Biochemist: The site on this DinB-like domain-containing protein from Mucilaginibacter is largely helical, with exposed aromatic and aliphatic side chains among polar and charged ones. How does an 85-residue minibinder cover the greasy parts without stranding the polar groups?

The target sequence is: MQLYNSLSAQLLSQHETIAFLISGVDEERLLKSPAPAKWNVHDNIAHLALYQPVFIKRINEILSADSPSFGRYNSDNDPEFETWRKLSIDILLAQIATGRQEIIKLMTSLSEAELSRVGIHPKYGNLTVLKWAEFFVLHEAHHLFTIFQLVNNVEA

The starting binder is: MPPLPRSRLRPFGEALYDYAVNLVAFLADLKPRDGGDSAWRKDPRYQRVGREAPRFLEALDDSGSLEDIREFFRAIEEIEEDFFD

Predicted structure:
């Protein structure tokens, strides 16, 4: 198994935390922004859904080119984000589950040589495909904690 | 703001601890394009998380309050504001 067990476990189940975090939370709370121009819970979920195809595209570029460089991804600059943030929570969660199965299939298919291929992150520098997957899980966790804070009104 | 039930504070705090440990480990392993060691090892925000994580874990074992969680999360947020959007 090329992926280590804890990373594999996170890929398999970490996204399922979203439904737990929002269980029993009414729509008004999901749509409440903490401040002007700040994302609400729904926006964070839409961002996570939209980020999965971005990750897949980046991995495929690393597999097909020699050390490609990537720009910073920001959903506020992505015209697709306006479309995705209008989708219902149920649709977004289904999209996340579907994209996750694609990510799992992709990542578990890679050889050690492929996992060692490098893509250049604009902030973090040279990352192996394995490190890109670690970043993906960390980025998701960041948004899960953001959702937790918004749902529970925990102020930073 | 409704209080988080005490039965949920400990599991959430443990998840936050694991996230922080994984984040600082990831940052410590980064290699700049020009070679050399990760600049993150010298960043005061990274060093703060490294110092506060074991103290936070002890606080969870002792009392595990929502305030303990908030304080530790603030340290993590200083890193996150530069690197996640």
């Amino acid at each position: 198994m090329q992926l280590y067990n804890s990373l594999s476990a996170q890929l398999l189940s970490q996204h399922e935390t979203i439904a737990f975090l929002i269980s029993g939370v009414d729509e008004e709370r999901l749509l409440k922004s903490p401040a002007p121009a700040k994302w609400n819970v729904h926006d964070n979920i839409a961002h996570l859904a939209l980020y999965q195809p971005v990750f897949i595209k980046r991995i495929n570029e690393i597999l097909s080119a020699d050390s490609p460089s990537f720009g910073r991804y920001n959903s506020d600059n992505d015209p697709e984000f306006e479309t995705w943030r209008k989708l219902s929570i149920d649709i977004l969660l289904a999209q996340i589950a579907t994209g996750r199965q694609e990510i799992i299939k992709l990542m578990t298919s890679l050889s050690e040589a492929e996992l060692s291929r490098v893509g250049i992150h604009p902030k973090y520098g040279n990352l192996t495909v394995l490190k890109w997957a670690e970043f993906f899980v960390l980025h998701e966790a960041h948004h899960l904690f953001t959702i937790f804070q918004l749902v529970n009104n925990v102020e930073a | 703001m409704p209080p988080l039930p005490r039965s949920r504070l400990r599991p959430f705090g443990e998840a936050l601890y694991d996230y922080a440990v994984n984040l600082v480990a990831f940052l410590a392993d980064l290699k700049p394009r020009d070679g050399g060691d990760s600049a993150w090892r010298k960043d005061p925000r990274y060093q703060r998380v490294g110092r506060e994580a074991p103290r936070f874990l002890e606080a969870l074992d002792d009392s595990g309050s929502l305030e303990d969680i908030r304080e530790f999360f603030r340290a993590i947020e200083e890193i996150e504001e530069d690197f996640f959007d």

Structural biologist: Every structure and binding outcome here is computed rather than measured. Initially, the binder's helix 1 lays F12, L16, Y19, L23 and F26 along the target, including its L138, F145 and F148. The binder's helix 3 adds hydrogen bonds, and its tail reaches the target's Y124 and F135. Each round mutates the running best, and only predicted improvements carry forward.

Biochemist: Does P5→M/R33→K weaken or strengthen predicted binding?

Structural biologist: Neither; it's about steady, so the starting design stays. In helix 1, M5 grazes the target's N152, where proline had no stable contact. The loop residue R33 skims the target's I120, H121 and N126, while lysine makes no lasting contact. Such marginal contacts probably count for little.

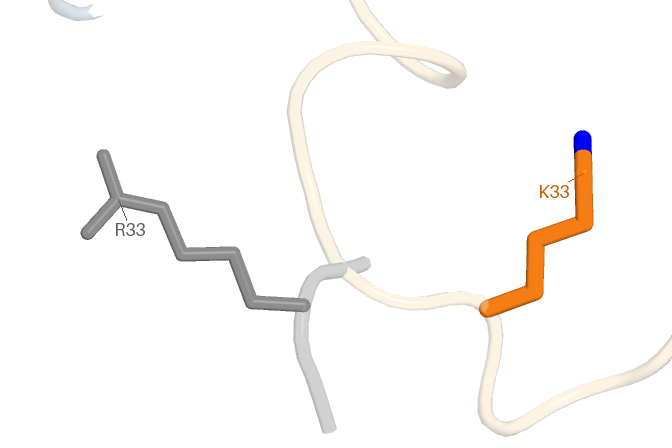
R33→K, with the old binder overlaid on the new pose and no target residue close enough to draw; close-ups show old side chains gray, new ones orange and target residues blue. These views use one predicted model apiece and draw its polar contacts as dashes; the text counts only contacts that most of the models share.

Biochemist: How does binding shift, if at all, with Y19→R/E77→R?

Structural biologist: It's predicted to shift downward. Y19, in helix 1, lies against the target's L138, A141, H142 and F145, but arginine keeps only A141. In helix 3, R77 loses glutamate's hydrogen bond to the target's Q149. Either the lost ring or the lost acceptor could be responsible.

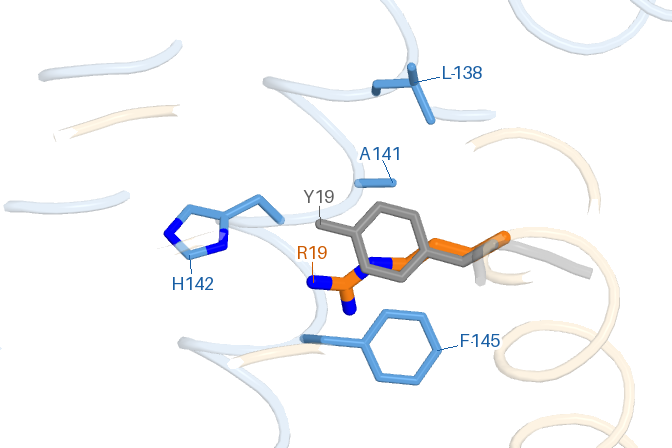
Y19→R with the target's L138, A141, H142 and F145.

Biochemist: Does S7→R improve binding?

Structural biologist: No, the prediction is far worse. S7, in helix 1, has no stable target contact, and the variant can't be placed reliably, so contacts don't explain the drop.

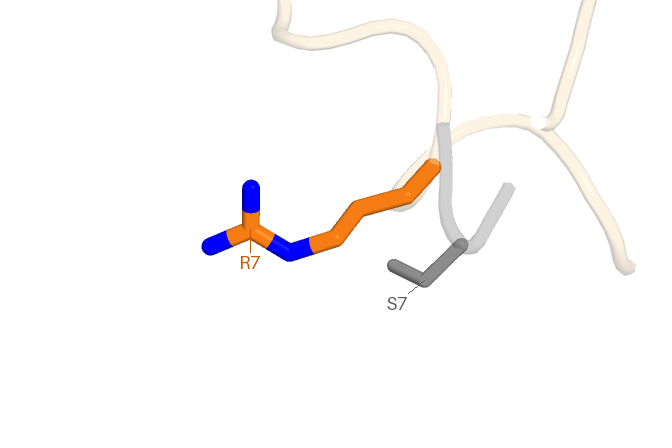
S7→R, with no target residue near enough to draw.

Biochemist: Does P5→M/A15→Q weaken or strengthen binding?

Structural biologist: It strengthens predicted binding, and this becomes the running best. M5 again brushes the target's N152. Further along helix 1, A15 only grazes the target's F145, whereas glutamine rests against its T17 and hydrogen-bonds to it. The binder resettles, bringing F12 onto the target's T17 and L144. Glutamine's longer, polar reach is a plausible cause, though neither mutation appears alone.

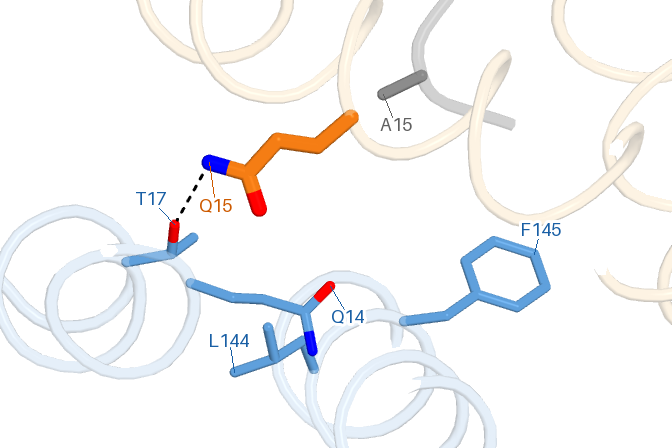
A15→Q with the target's Q14, T17, L144 and F145.

Biochemist: Does binding shift with D29→E/I76→V?

Structural biologist: It shifts sharply downward in the prediction. E29, in helix 1, keeps aspartate's salt bridge to the target's K131 but comes close to its like-charged E134. In helix 3, the shorter V76 loses isoleucine's contact with the target's F145. Repulsion and lost packing may both contribute.

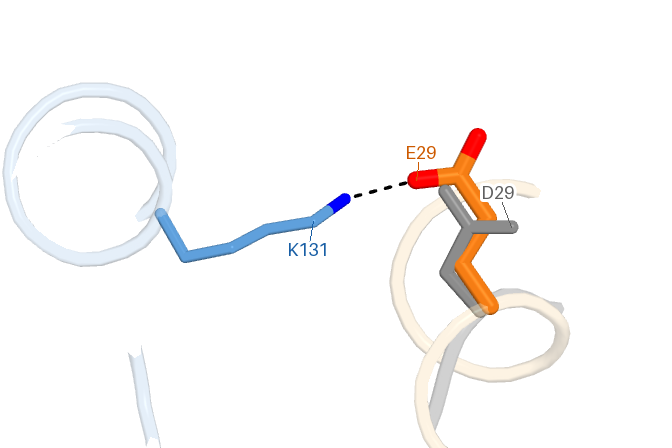
D29→E with the target's K131.

Biochemist: Does L9→F improve binding?

Structural biologist: No, it makes predicted binding worse. Both side chains meet the target's F148 from helix 1, but with phenylalanine the binder's F12 leaves the target's L144, and its F73 leaves the target's F148 and V154. The bulkier ring seems to unsettle neighboring packing.

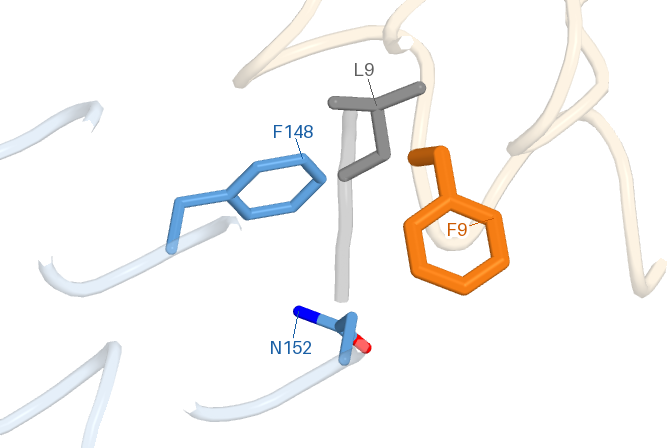
L9→F with the target's F148 and N152.

Biochemist: Does F73→H/F83→T weaken or strengthen binding?

Structural biologist: Neither; the prediction holds roughly steady, so the running best stands. In helix 3, H73 keeps the target's F145 and trades its F148 and V154 for a hydrogen bond to Q149. In the tail, T83 gives up the ring's contacts with the target's Y124, F135 and L138 but retains a backbone hydrogen bond to Y124. The binder moves, covering more of the target's F20, so gains may offset losses.

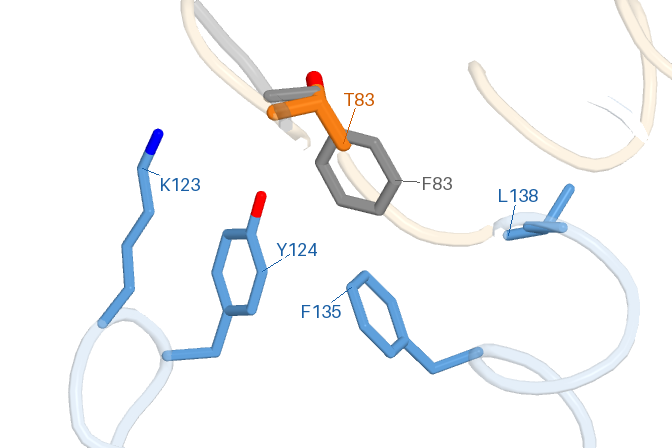
F83→T with the target's K123, Y124, F135 and L138.

Biochemist: Which way, if any, does binding shift with D82→K/F83→D?

Structural biologist: Far downward, by prediction. K82 preserves the tail's backbone hydrogen bond to the target's K123. D83 forms a salt bridge with the target's R72, but loses phenylalanine's packing and its backbone bond to Y124 as the binder repositions. The new ion pair apparently doesn't make up for that.

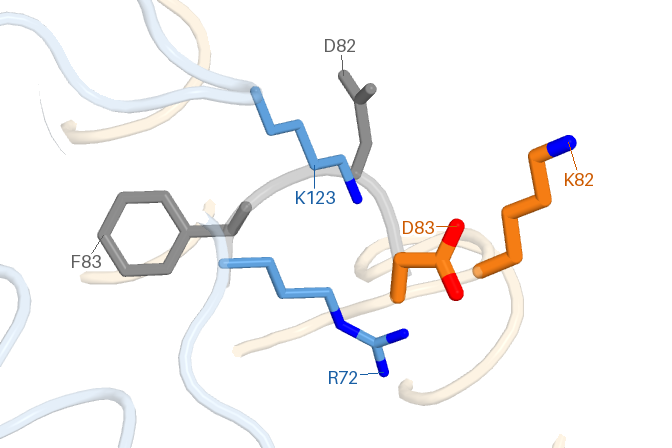
D82→K/F83→D with the target's R72 and K123, the old binder overlaid on the new pose.

Biochemist: Does R8→A/E77→N improve binding?

Structural biologist: No, it's predicted to be worse. R8, in helix 1, hydrogen-bonds to the target's backbone at L21 and S23; alanine merely brushes its F20. N77 loses glutamate's contacts with the target's F145 and Q149, just skimming A156. Both replacements look too short to reach the old partners.

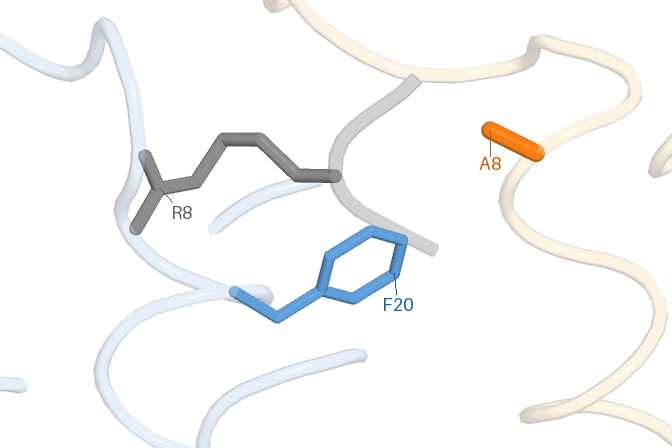
R8→A with the target's F20, the old binder overlaid on the new pose.

Biochemist: Does L16→R/F84→M weaken or strengthen binding?

Structural biologist: It greatly weakens predicted binding. L16, in helix 1, sits against the target's F145, which arginine fails to engage. The tail's F84 nestles among the target's F135, L138, H139 and H142, while methionine makes only glancing contacts in an altered pose. A charge facing an aromatic patch and the loss of a flat ring are both plausible costs.

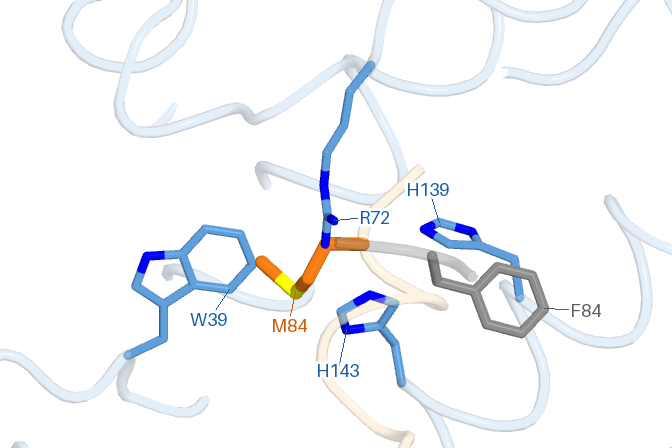
F84→M with the target's W39, R72, H139 and H143, the old binder overlaid on the new pose.

Biochemist: How does binding respond to Y19→F/E80→D?

Structural biologist: It's predicted to fall steeply. Lacking the hydroxyl, F19 keeps the target's L138 and A141 but exchanges H142 for F145. In helix 3, E80 hydrogen-bonds to that same H142; the shorter aspartate instead pairs with the target's K123 and Y124, and the binder shifts. Both mutations abandon H142, which may be the problem.

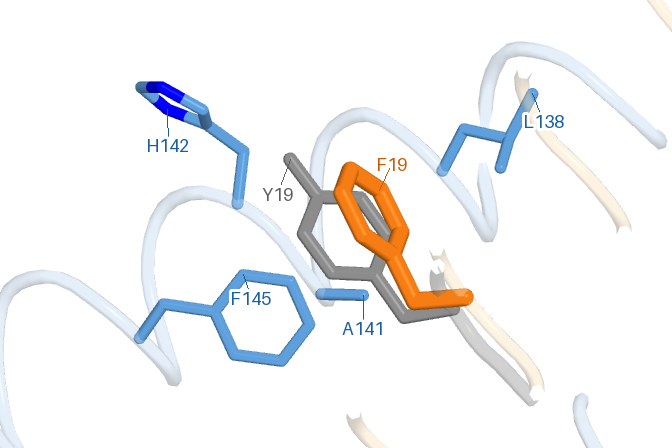
Y19→F with the target's L138, A141, H142 and F145.

Biochemist: Does I76→Y improve binding?

Structural biologist: No, predicted binding is much worse. I76 rests on the target's F145, and the tyrosine variant has no trustworthy placement. The ring may be too large, but there are no reliable contacts to confirm that.

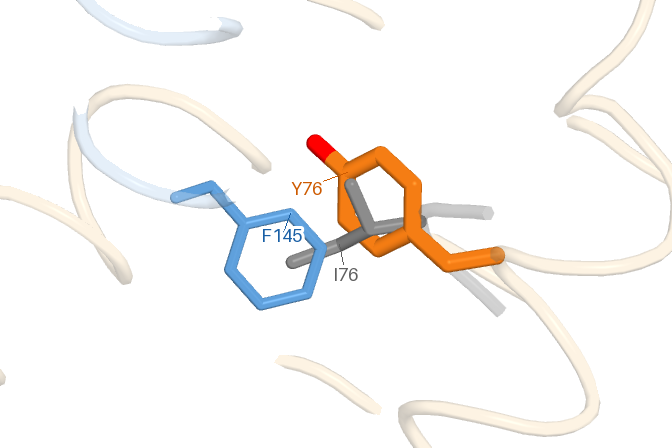
I76→Y with the target's F145, the variant overlaid on the earlier design's pose.

Biochemist: Does R8→L/E80→I weaken or strengthen binding?

Structural biologist: It weakens it, in the prediction. L8 lies against the target's F20 but cannot make arginine's hydrogen bonds to the target backbone. I80 still touches the target's H142, without glutamate's hydrogen bond. The binder moves, and its L9 and F73 leave the target's F148. Nonpolar contact seems a poor substitute for these directional bonds.

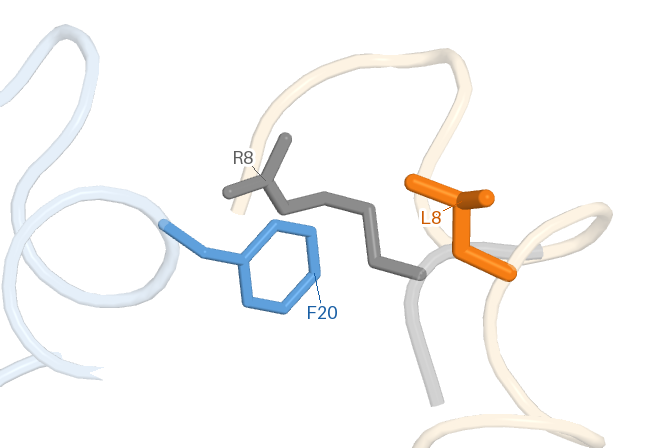
R8→L with the target's F20, the old binder overlaid on the new pose.

Biochemist: Is there any shift in binding with L9→W/Y19→V?

Structural biologist: A large predicted shift downward. W9 adds the target's F20 and L21 to leucine's F148 contact, but V19 keeps only the target's A141, losing L138 and H142. The binder reorients, and its E77 loses the bond to the target's Q149. Extra bulk at 9, missing bulk at 19, or both could explain it.

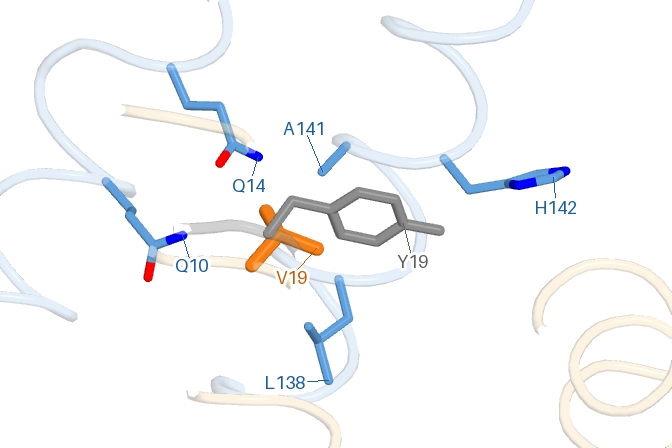
Y19→V with the target's Q10, Q14, L138, A141 and H142.

Biochemist: Does P11→V improve binding?

Structural biologist: Yes, predicted binding is far better, making this the running best. Proline and valine both touch the target's F20 from helix 1, so the gain seems to lie nearby: the binder's M5 and R8 now reach the target's F148. Valine restores the backbone NH that proline lacks, which may let the helix seat better.

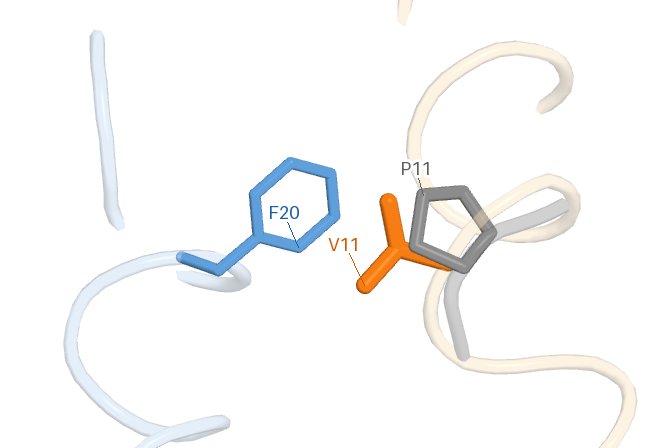
P11→V with the target's F20.

Biochemist: Does R8→K/L9→F weaken or strengthen binding?

Structural biologist: It's predicted to weaken it severely. R8 now bonds to the target's L21 backbone and N152, forms a salt bridge with E155, and lies along F148 and V151. Lysine keeps the charge but contacts only the target's F20, probably because it can't reproduce the guanidinium's spread of hydrogen bonds. F9 loses leucine's hold on the target's F148 as the binder moves, and since L9→F scores poorly alone, lysine needn't be the whole cause.

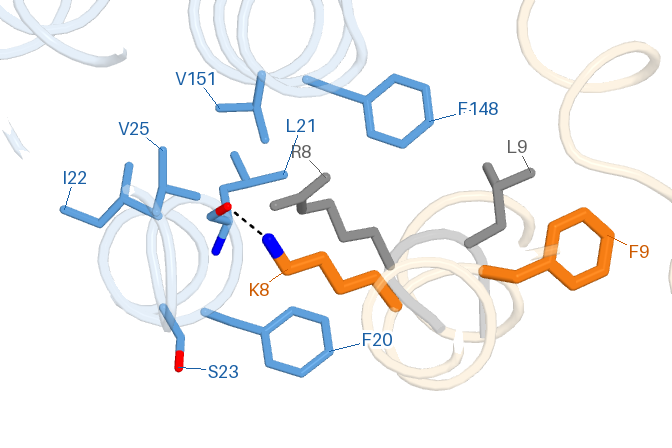
R8→K/L9→F with the target's F20, L21, I22, S23, V25, F148 and V151.

Biochemist: How does binding shift, if at all, with F12→Y/F83→L?

Structural biologist: It shifts upward in the prediction, and this becomes the running best. Y12, in helix 1, keeps phenylalanine's contacts with the target's T17, L21, L144 and F148, and swaps packing against F145 for a hydrogen bond to its backbone. L83 retains both the packing and the backbone bond with the target's Y124. The added hydroxyl is an attractive explanation, but the two mutations can't be separated.

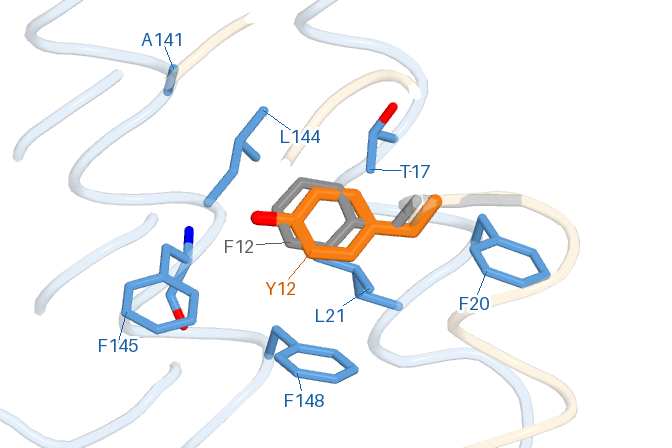
F12→Y with the target's T17, F20, L21, A141, L144, F145 and F148.

Biochemist: Which design comes out best overall?

Structural biologist: That one, carrying P5→M/P11→V/F12→Y/A15→Q/F83→L. Its interface is confidently modelled, and its predicted binding is far better than the starting design's.

Its sequence is: MPPLMRSRLRVYGEQLYDYAVNLVAFLADLKPRDGGDSAWRKDPRYQRVGREAPRFLEALDDSGSLEDIREFFRAIEEIEEDLFD

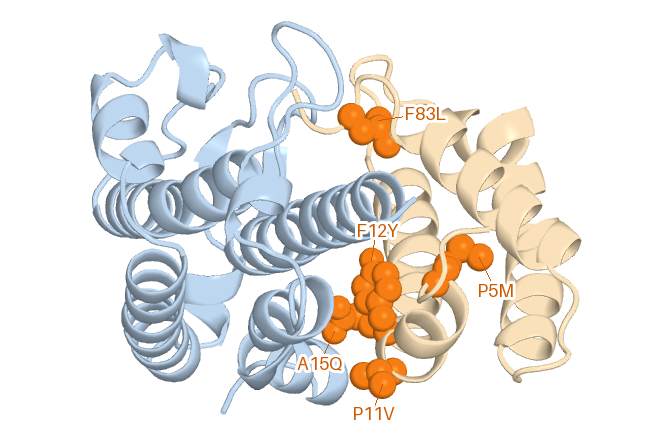
The whole final complex, with the target pale blue, the binder pale orange and side chains that differ from the start as orange spheres.

Biochemist: So what does this target want from a binder?

Structural biologist: The predictions favor a fitted hydrophobic face with well-placed polar groups, though paired mutations leave many individual preferences tentative. On the binder's helix 1, they favor leucines at 9 and 16 against the target's F148 and F145, valine rather than proline at 11 beside its F20, and tyrosines at 12 and 19 over its L144 and L138. The binder's F26, never varied, covers the target's L127 and F135. From helix 3 and the tail, I76 meets the target's F145, and F84 sits between its F135 and H142. Position 83 can do without a ring, and its better variants keep the backbone bond to the target's Y124.

For polar contacts, the predictions favor the binder's R8 reaching the target's L21 backbone, N152 and E155, Q15 reaching T17, D29 reaching K131, and E77 and E80 reaching Q149 and H142. They disfavor arginine at 7, 16 or 19, aromatic bulk at 9 or 76, and aspartate at 83. Even conservative swaps deserve caution, since variants carrying R8→K, D29→E or E80→D keep the charge yet are predicted to bind far worse.